A binder for this site had to cover an exposed hydrophobic patch, where a helix met a strand, while accommodating the acidic and basic side chains around its rim. The target was the protein required for attachment to host cells from Rehaibacterium terrae, possibly a single domain of it, and the binder was a nanobody, numbered here sequentially along its chain. All structures and binding outcomes were computational estimates, and none was measured.

Target sequence: MKRTWILVANRTHARLFMGCEGDDAVAELDAFVNPGAAQMPCPRHAPGTVHPQTEARFARRFALMLDAVLDQGRVERRYDRLLLAAPTPFLDVLRDSLSTPVRRKLVGECDSDLITLTPPEIAARLCPRLKAIA

Starting nanobody: QVQLVEYGGGSVQAGGYLRLSCVASGSTISGYVLGWYRQAPGKERELVASILLLDFTNYADSVKGRFTISRDNAKNTVYLQMNSLKPEDTAVYYCAARRLGYRDNIYWGQGTQVTVSS

Co-folded model of the target and the binder:
């Protein structure tokens, strides 16, 4: 049976799951926080708001770190297929940050911010998509 | 199979600083999430700081701006620089390592005491 990793992310948080392997269930393997987006007020240069280039820089850095996590799992042979769930525009940043070997494992995407969903809710949203691909 | 040993604990006055070191052996620290946890008497062990791939760091709110985690892969060592110490920072500090995607498989050091007097 093919093992599937599911990365649910937005610009500030990511949650990593394995599952959707016949029983429509997922198990959470790990979680990550993007400290740049949460810890970066810019009071001298941006009264009341964060500079758009600063946010874009932190989003790209977070996406690169997430690729490194996915690539480590690929090298260790911990999954065969990858599903991404993230809202646009972060989904585009994330996809474009994937290294070629990780991108080759990508079988689907979901353009939604699912970060607050429970594991059963994530499974209900995402596992049918994987069945449609098979 | 990674073994962790902490150094640099001790007693300081409030407002002082300490630098903790954690030397790893038995395995290289690449592929691990490294961190510092602390446990005060009668309290649960809590995450203080962690460092991930590409040197992404996370900090407990209580230490942000005062503590800095870093690592030196050549020395197989992780550090915690603790500035502006407060009495509530008094605890046993533990170095921890876990592989990405195995969040329940944590290797722990034996701990080092940090005491901050007012």
């Amino acid at each position: 049976m093919k093992r599937t990793w599911i990365l649910v992310a937005n610009r500030t948080h990511a949650r990593l799951f394995m599952g959707c392997e016949g029983d429509d269930a997922v198990a959470e393997l790990d979680a990550f926080v993007n400290p740049g987006a949460a810890q970066m007020p810019c009071p001298r240069h941006a009264p009341g708001t964060v500079h758009p280039q600063t946010e874009a820089r932190f989003a790209r850095r977070f996406a690169l770190m997430l690729d490194a996590v996915l690539d480590q799992g690929r090298v260790e042979r911990r999954y065969d297929r990858l599903l991404l769930a993230a809202p646009t525009p972060f989904l585009d940043v994330l996809r474009d940050s994937l290294s070629t070997p990780v991108r080759r494992k990508l079988v689907g995407e979901c353009d939604s911010d699912l970060i607050t969903l429970t594991p059963p809710e994530i499974a209900a949203r995402l596992c049918p998509r994987l069945k449609a691909i098979a | 199979q990674v073994q962790l040993v902490e150094y640099g604990g001790g007693s300081v006055q409030a407002g002082g600083y300490l630098r903790l070191s954690c030397v790893a052996s038995g395995s290289t620290i690449s592929g691990y999430v490294l961190g510092w946890y602390r446990q005060a008497p009668g309290k649960e062990r809590e995450l203080v700081a962690s460092i991930l791939l590409l040197d992404f760091t996370n900090y407990a709110d209580s230490v942000k701006g005062r503590f800095t985690i870093s690592r030196d892969n050549a020395k197989n060592t992780v550090y915690l620089q603790m500035n502006s110490l407060k009495p509530e920072d008094t605890a046993v500090y533990y170095c921890a390592a876990r592989r990405l995607g195995y969040r329940d498989n944590i290797y722990w050091g034996q701990g080092t005491q940090v005491t901050v007097s007012s």

In the starting design, the first running best, binder CDR2 residues Leu52, Leu53, Leu54 and Phe56 lay against the target helix around Met65. CDR3 placed Leu100 on target Phe32 and Val69, while its Arg98, Arg99 and Arg103 paired with target Asp30, Glu76 and Glu28, respectively.

## Mutant 1: CDR3 positions 99 and 100

Together, p.Arg99His and p.Leu100Met were predicted to destabilize the complex greatly. No reliable pose emerged. Mostly neutral histidine would poorly replace the salt bridge to target Glu76, and flexible methionine might fit Phe32 and Val69 less snugly, but their effects could not be separated.

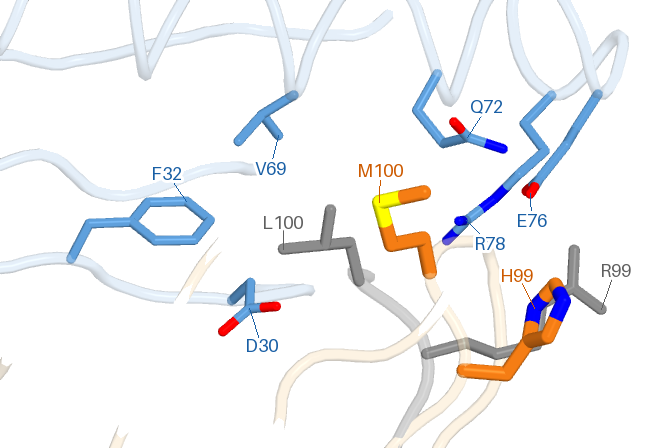
Mutations p.Arg99His and p.Leu100Met are overlaid on the earlier pose near target Phe32, Val69 and Glu76, with old side chains gray, new ones orange and target residues blue. The close-ups each come from a single predicted structure, whose polar contacts are dashed; the text counts only contacts that most of the models share.

## Mutant 2: position 100 alone

With p.Leu100Ile, predicted binding improved, giving a new running best. Isoleucine kept leucine's packing on target Phe32 and Val69 and its backbone hydrogen bond to Arg78. The unchanged contacts left the gain unexplained, although branching nearer the backbone may have suited the surface.

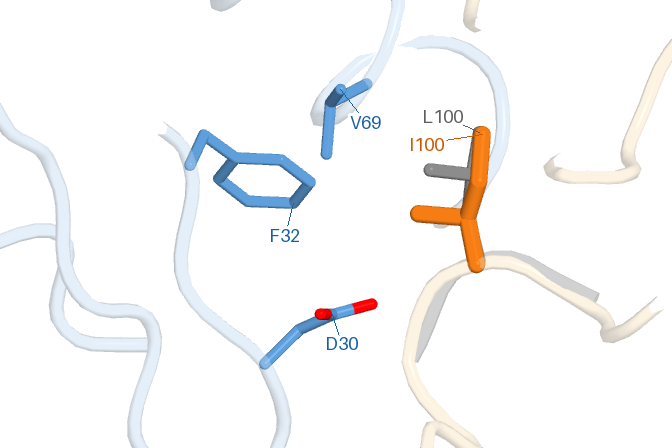
Mutation p.Leu100Ile is shown beside target Phe32 and Val69.

## Mutant 3: CDR2 positions 55 and 56

The pair p.Asp55Tyr and p.Phe56His ranked far lower. Its placement was uncertain. Binder Asp55 had only grazed target Arg61, whereas Phe56 had covered Pro35, Arg61, Phe62 and Met65. A smaller, more polar ring may have served that surface poorly, though the bulk added at 55 could also have interfered.

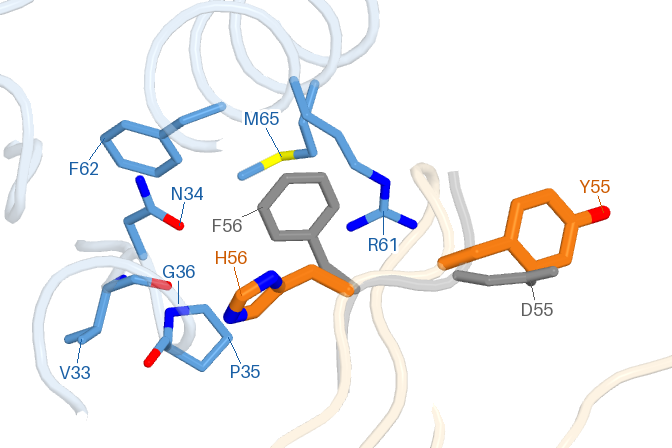
Mutations p.Asp55Tyr and p.Phe56His are overlaid on the earlier pose near target Pro35, Arg61 and Met65.

## Mutant 4: positions 31 and 98

Predicted affinity fell steeply with p.Gly31Leu and p.Arg98His. The model found no dependable binding geometry. Leucine added bulk where CDR1 had just brushed target Gln72, and histidine probably forfeited the salt bridge to Asp30.

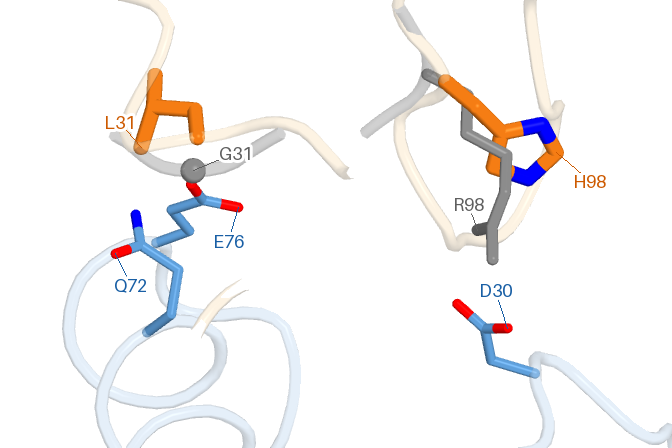
Mutations p.Gly31Leu and p.Arg98His are overlaid on the earlier pose near target Asp30 and Gln72.

## Mutant 5: position 56 alone

On its own, p.Phe56Tyr sharply reduced predicted binding. Without a credible pose, the cause remained uncertain. In this version of CDR2, the ring's seat among target Pro35, Arg61, Phe62 and Met65 may have left the added hydroxyl without room or a partner.

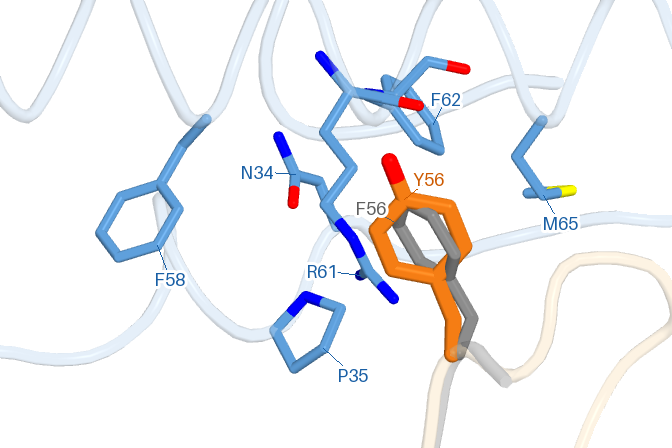
Mutation p.Phe56Tyr is overlaid on the earlier pose near target Pro35, Phe62 and Met65.

## Mutant 6: CDR1 position 31

The single mutation p.Gly31Glu ranked far below the running best. It too could not be placed reliably. Glycine had barely reached target Gln72, so its value may have been small size or backbone freedom. Nearby target Glu76 might also have repelled the carboxylate.

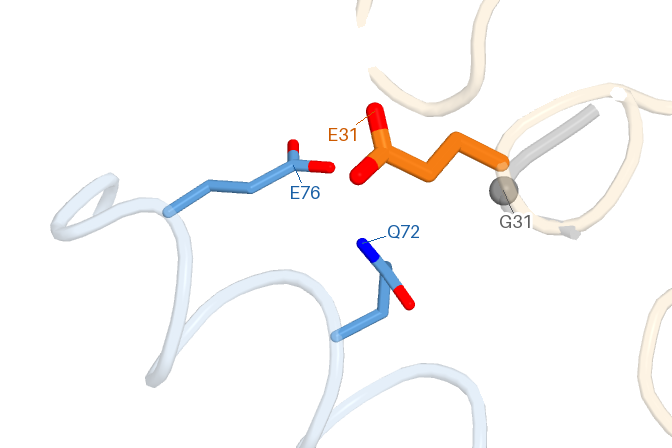
Mutation p.Gly31Glu is overlaid on the earlier pose near target Gln72 and Glu76.

## Mutant 7: CDR3 position 103

Predicted binding was essentially unchanged by p.Arg103Lys, and arginine was retained. Lysine lost the salt bridge to target Glu28 but packed along Glu28, Leu29 and Asp30. A long, positive side chain apparently sufficed beside this acidic strand.

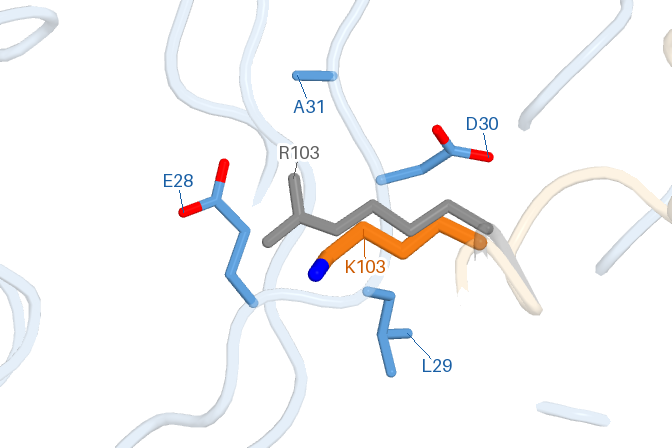
Mutation p.Arg103Lys is shown beside target Glu28, Leu29 and Asp30.

## Mutant 8: positions 52 and 98

Combining p.Leu52Arg with p.Arg98Tyr was predicted to destabilize the complex severely. No trustworthy pose resulted. One mutation brought charge to a hydrophobic contact with target Phe32 and Met65, and the other removed the charge that had paired with Asp30. Either could have been costly.

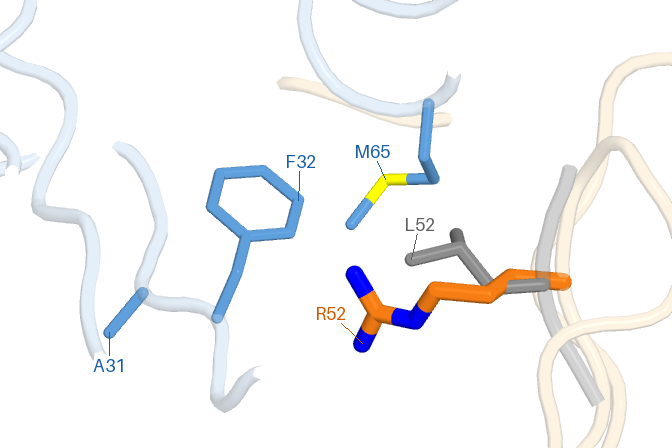
Mutation p.Leu52Arg is shown beside target Phe32 and Met65.

## Mutant 9: positions 52 and 100

With p.Leu52Ala and p.Ile100Leu, predicted affinity dropped far below that of the running best. The binder had no convincing placement. Because Leu100 had supported a pose in the starting design, suspicion fell mainly on Ala52, probably too short to cover target Phe32 and Met65.

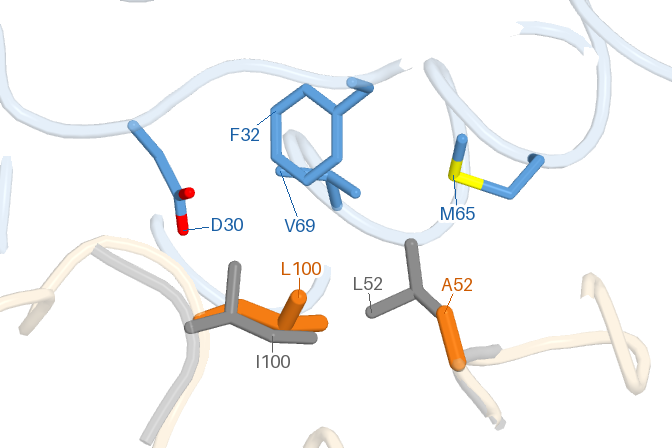
Mutations p.Leu52Ala and p.Ile100Leu are shown beside target Phe32, Met65 and Val69.

## Mutant 10: CDR3 positions 102 and 103

The mutant carrying p.Tyr102Phe and p.Arg103Asp ranked much lower. Its pose was unresolved. Phenylalanine preserved the ring that had rested on target Arg78, whereas aspartate reversed the charge facing Glu28 and Asp30. Repulsion was the likelier explanation, though it was not tested alone.

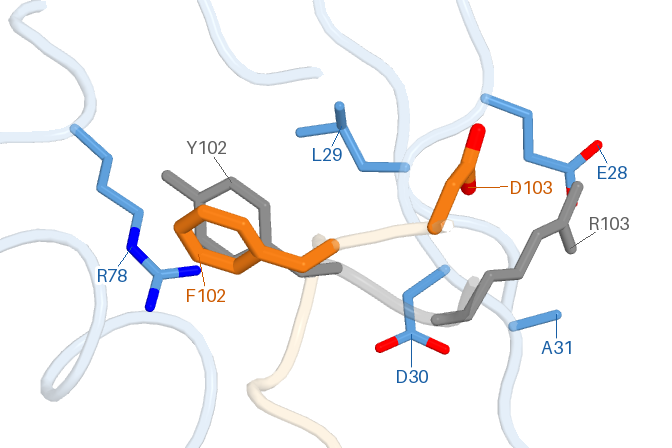
Mutations p.Tyr102Phe and p.Arg103Asp are overlaid on the earlier pose near target Glu28, Asp30 and Arg78.

## Mutant 11: positions 54 and 102

Predicted affinity rose with p.Leu54Lys and p.Tyr102Glu, and both entered the running best. Binder Lys54 gave up leucine's packing on target Leu64 and Met65 and its backbone hydrogen bond to Arg61. Glu102 only skimmed Leu29, Asp30 and Arg78.

The interface also shifted. Binder Leu52 reached Val69, Leu53 reached Gln72 and Asp55 made a backbone hydrogen bond to Arg61, while Phe56 left Phe62 and Ile100 left Phe32 and Val69. This mixed exchange did not clearly explain the gain.

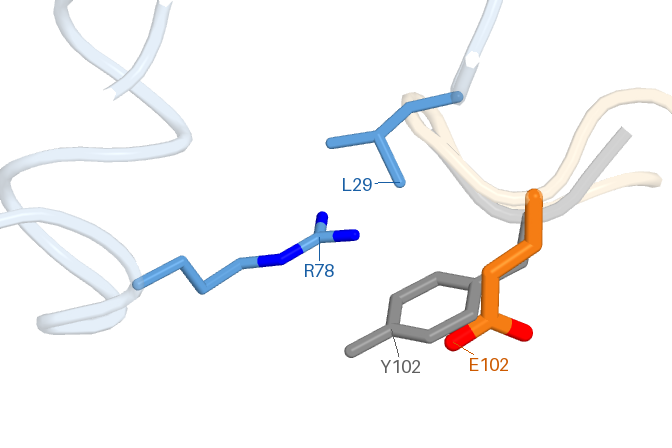
Mutation p.Tyr102Glu is shown beside target Leu29 and Arg78.

## Mutant 12: positions 54, 56 and 105

The combination of p.Lys54Gly, p.Phe56Tyr and p.Asn105Leu was predicted to stabilize the complex and became the running best. Binder Gly54 made a backbone hydrogen bond to target Arg61. Phe56 had lain on Arg61, Leu64, Met65 and Ala68, but Tyr56 packed on Asn34, Pro35, Arg61, Phe62 and Met65, hydrogen bonding to Asn34 and the Gly36 backbone.

Binder Asn58 gained Pro35 and Ile100 regained Phe32 and Val69, although Leu52 lost both and Arg103 lost a backbone hydrogen bond to Leu29. Position 105 made no lasting contact before or after. Since tyrosine had fared badly in mutant 5, context evidently mattered. Flexible Gly54 may have let the hydroxyl find partners, but no mutation could be credited alone.

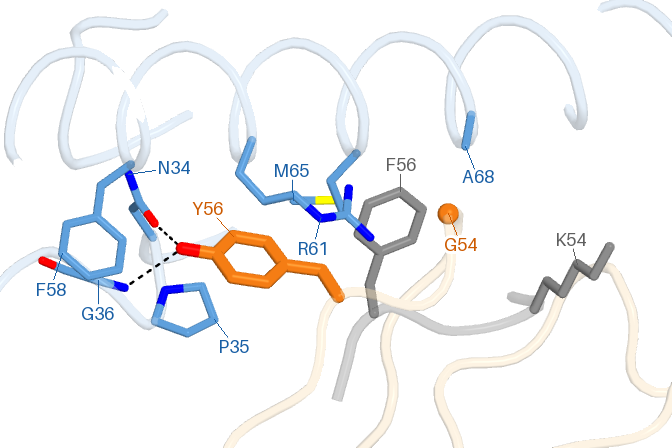
Mutations p.Lys54Gly and p.Phe56Tyr are shown beside target Asn34, Pro35, Gly36 and Arg61.

## Mutant 13: positions 53 and 100

Predicted binding was greatly reduced by p.Leu53Ala with p.Ile100Val. Binder Ala53 still touched target Ala68 and Val69 but missed Gln72. Val100 lost Phe32 and Val69, making a backbone hydrogen bond to Arg78 instead. Binder Tyr56 and Asn58 also loosened their hold on the Asn34 to Gly36 loop, suggesting that the shorter side chains unsettled the wider interface.

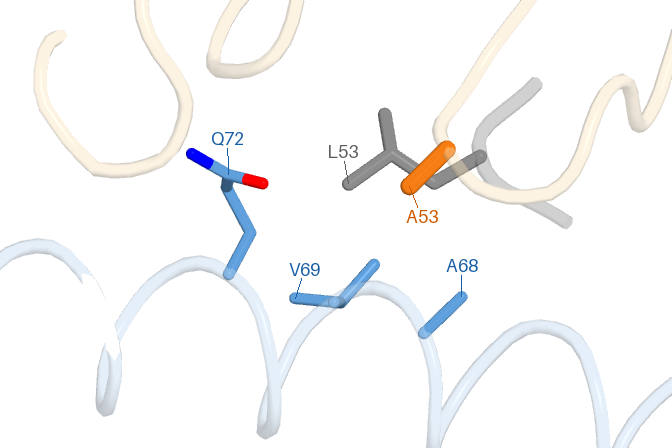
Mutation p.Leu53Ala is shown beside target Ala68, Val69 and Gln72.

## Mutant 14: positions 52 and 99

Introducing p.Leu52Ile and p.Arg99Tyr lowered the ranking substantially. Binder Ile52 added target Phe32 to its Met65 contact. Tyr99 packed on Arg78, removing a close approach of like charges, but exchanged the Glu76 salt bridge for a hydrogen bond. That exchange, together with Tyr56 losing its hydrogen bonds to Asn34 and Gly36, may have outweighed the new packing.

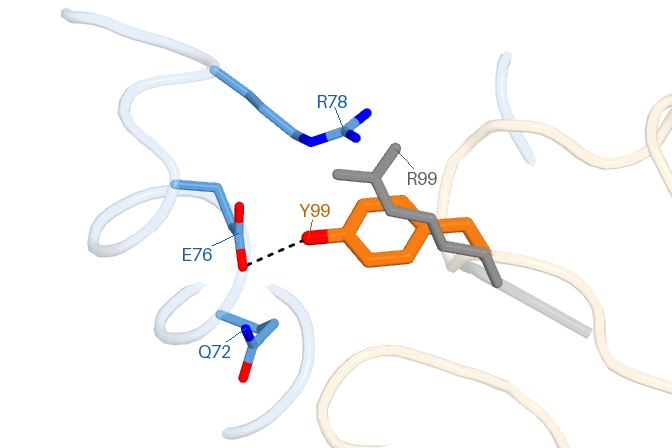
Mutation p.Arg99Tyr is shown beside target Glu76 and Arg78.

## Mutant 15: CDR2 positions 52 and 53

Predicted affinity fell markedly with p.Leu52Pro and p.Leu53Asn. Binder Pro52 traded target Met65 for Phe32, and polar Asn53 merely grazed Met65 and Ala68, abandoning Val69 and Gln72. Tyr56 lost its hydrogen bonds and Asn58 left Pro35. New CDR3 contacts, including a salt bridge from binder Glu102 to target Arg78, apparently could not repay the lost coverage of the helix.

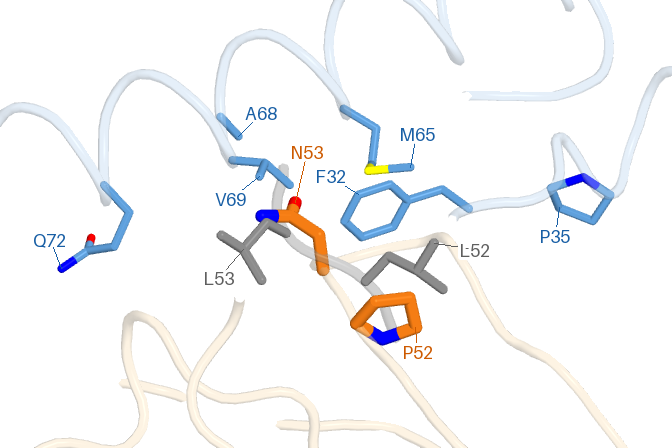
Mutations p.Leu52Pro and p.Leu53Asn are shown beside target Phe32, Met65, Ala68 and Val69.

## Mutant 16: positions 54, 56 and 98

Together, p.Gly54Ser, p.Tyr56Gln and p.Arg98Ser ranked far lower. No reliable complex was modelled. The mutations reduced backbone freedom beside target Arg61, removed the ring on Pro35 and Phe62, and eliminated the charge facing Asp30, so the loss could not be assigned.

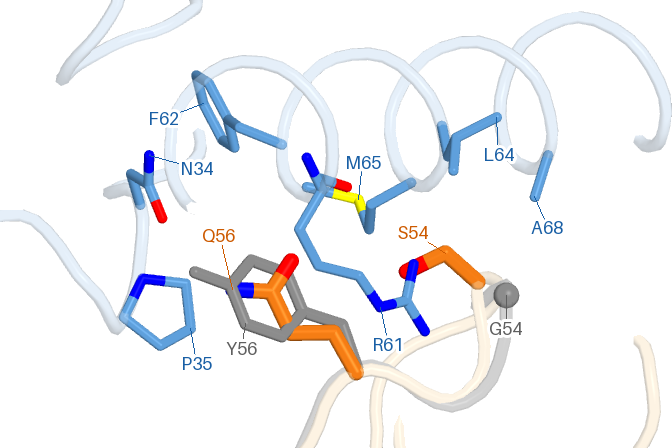
Mutations p.Gly54Ser and p.Tyr56Gln are overlaid on the earlier pose near target Pro35, Arg61 and Phe62.

## Mutant 17: CDR3 position 106

With p.Ile106Val, predicted binding was reduced. Neither residue made steady contact with the target, so the interface offered no explanation. An indirect effect on CDR3 shape was possible.

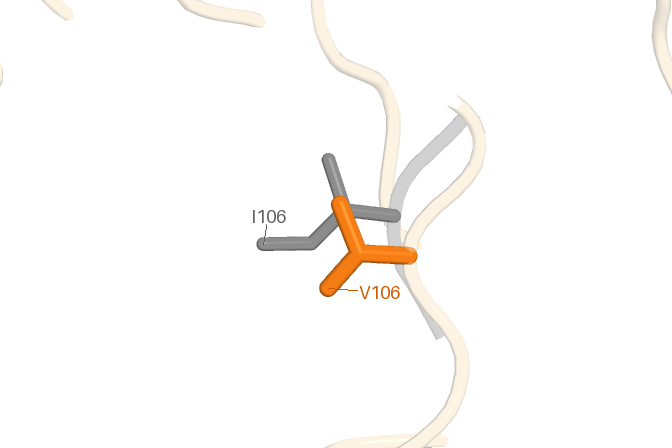
Mutation p.Ile106Val is shown with no target residue close enough to draw.

## What the site favored

Mutant 12 was the overall best, ranking far above the start with a confidently predicted interface. Relative to the start, it carried p.Leu54Gly, p.Phe56Tyr, p.Leu100Ile, p.Tyr102Glu and p.Asn105Leu.

Final nanobody: QVQLVEYGGGSVQAGGYLRLSCVASGSTISGYVLGWYRQAPGKERELVASILLGDYTNYADSVKGRFTISRDNAKNTVYLQMNSLKPEDTAVYYCAARRIGERDLIYWGQGTQVTVSS

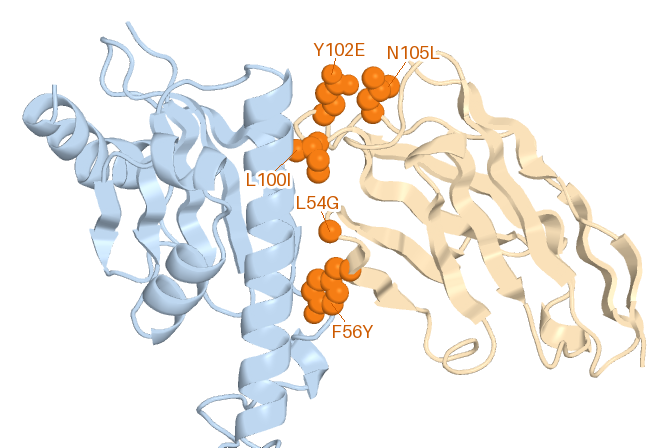
The final complex is shown with the target pale blue, the binder pale orange and side chains differing from the start as orange spheres.

The predictions favored full-sized aliphatic side chains over the hydrophobic patch: binder Leu52 on target Met65, Leu53 on Ala68 and Val69, and Ile100 on Phe32 and Val69. Position 56 suited an aromatic ring, with tyrosine bonding to the target loop in the design that also carried Gly54. Backbone hydrogen bonds from binder Gly54 and Asp55 to Arg61, and from Gly101 to Asp30, completed the fit.

At the rim, the predictions favored positive side chains at binder positions 98, 99 and 103, facing target Asp30, Glu76 and Glu28, with lysine acceptable at 103. They argued against glutamate in place of Gly31 and against shortening Ile106. Mostly on the evidence of combined mutations, they also disfavored neutralizing or reversing the rim charges and putting small or polar residues over the hydrophobic patch.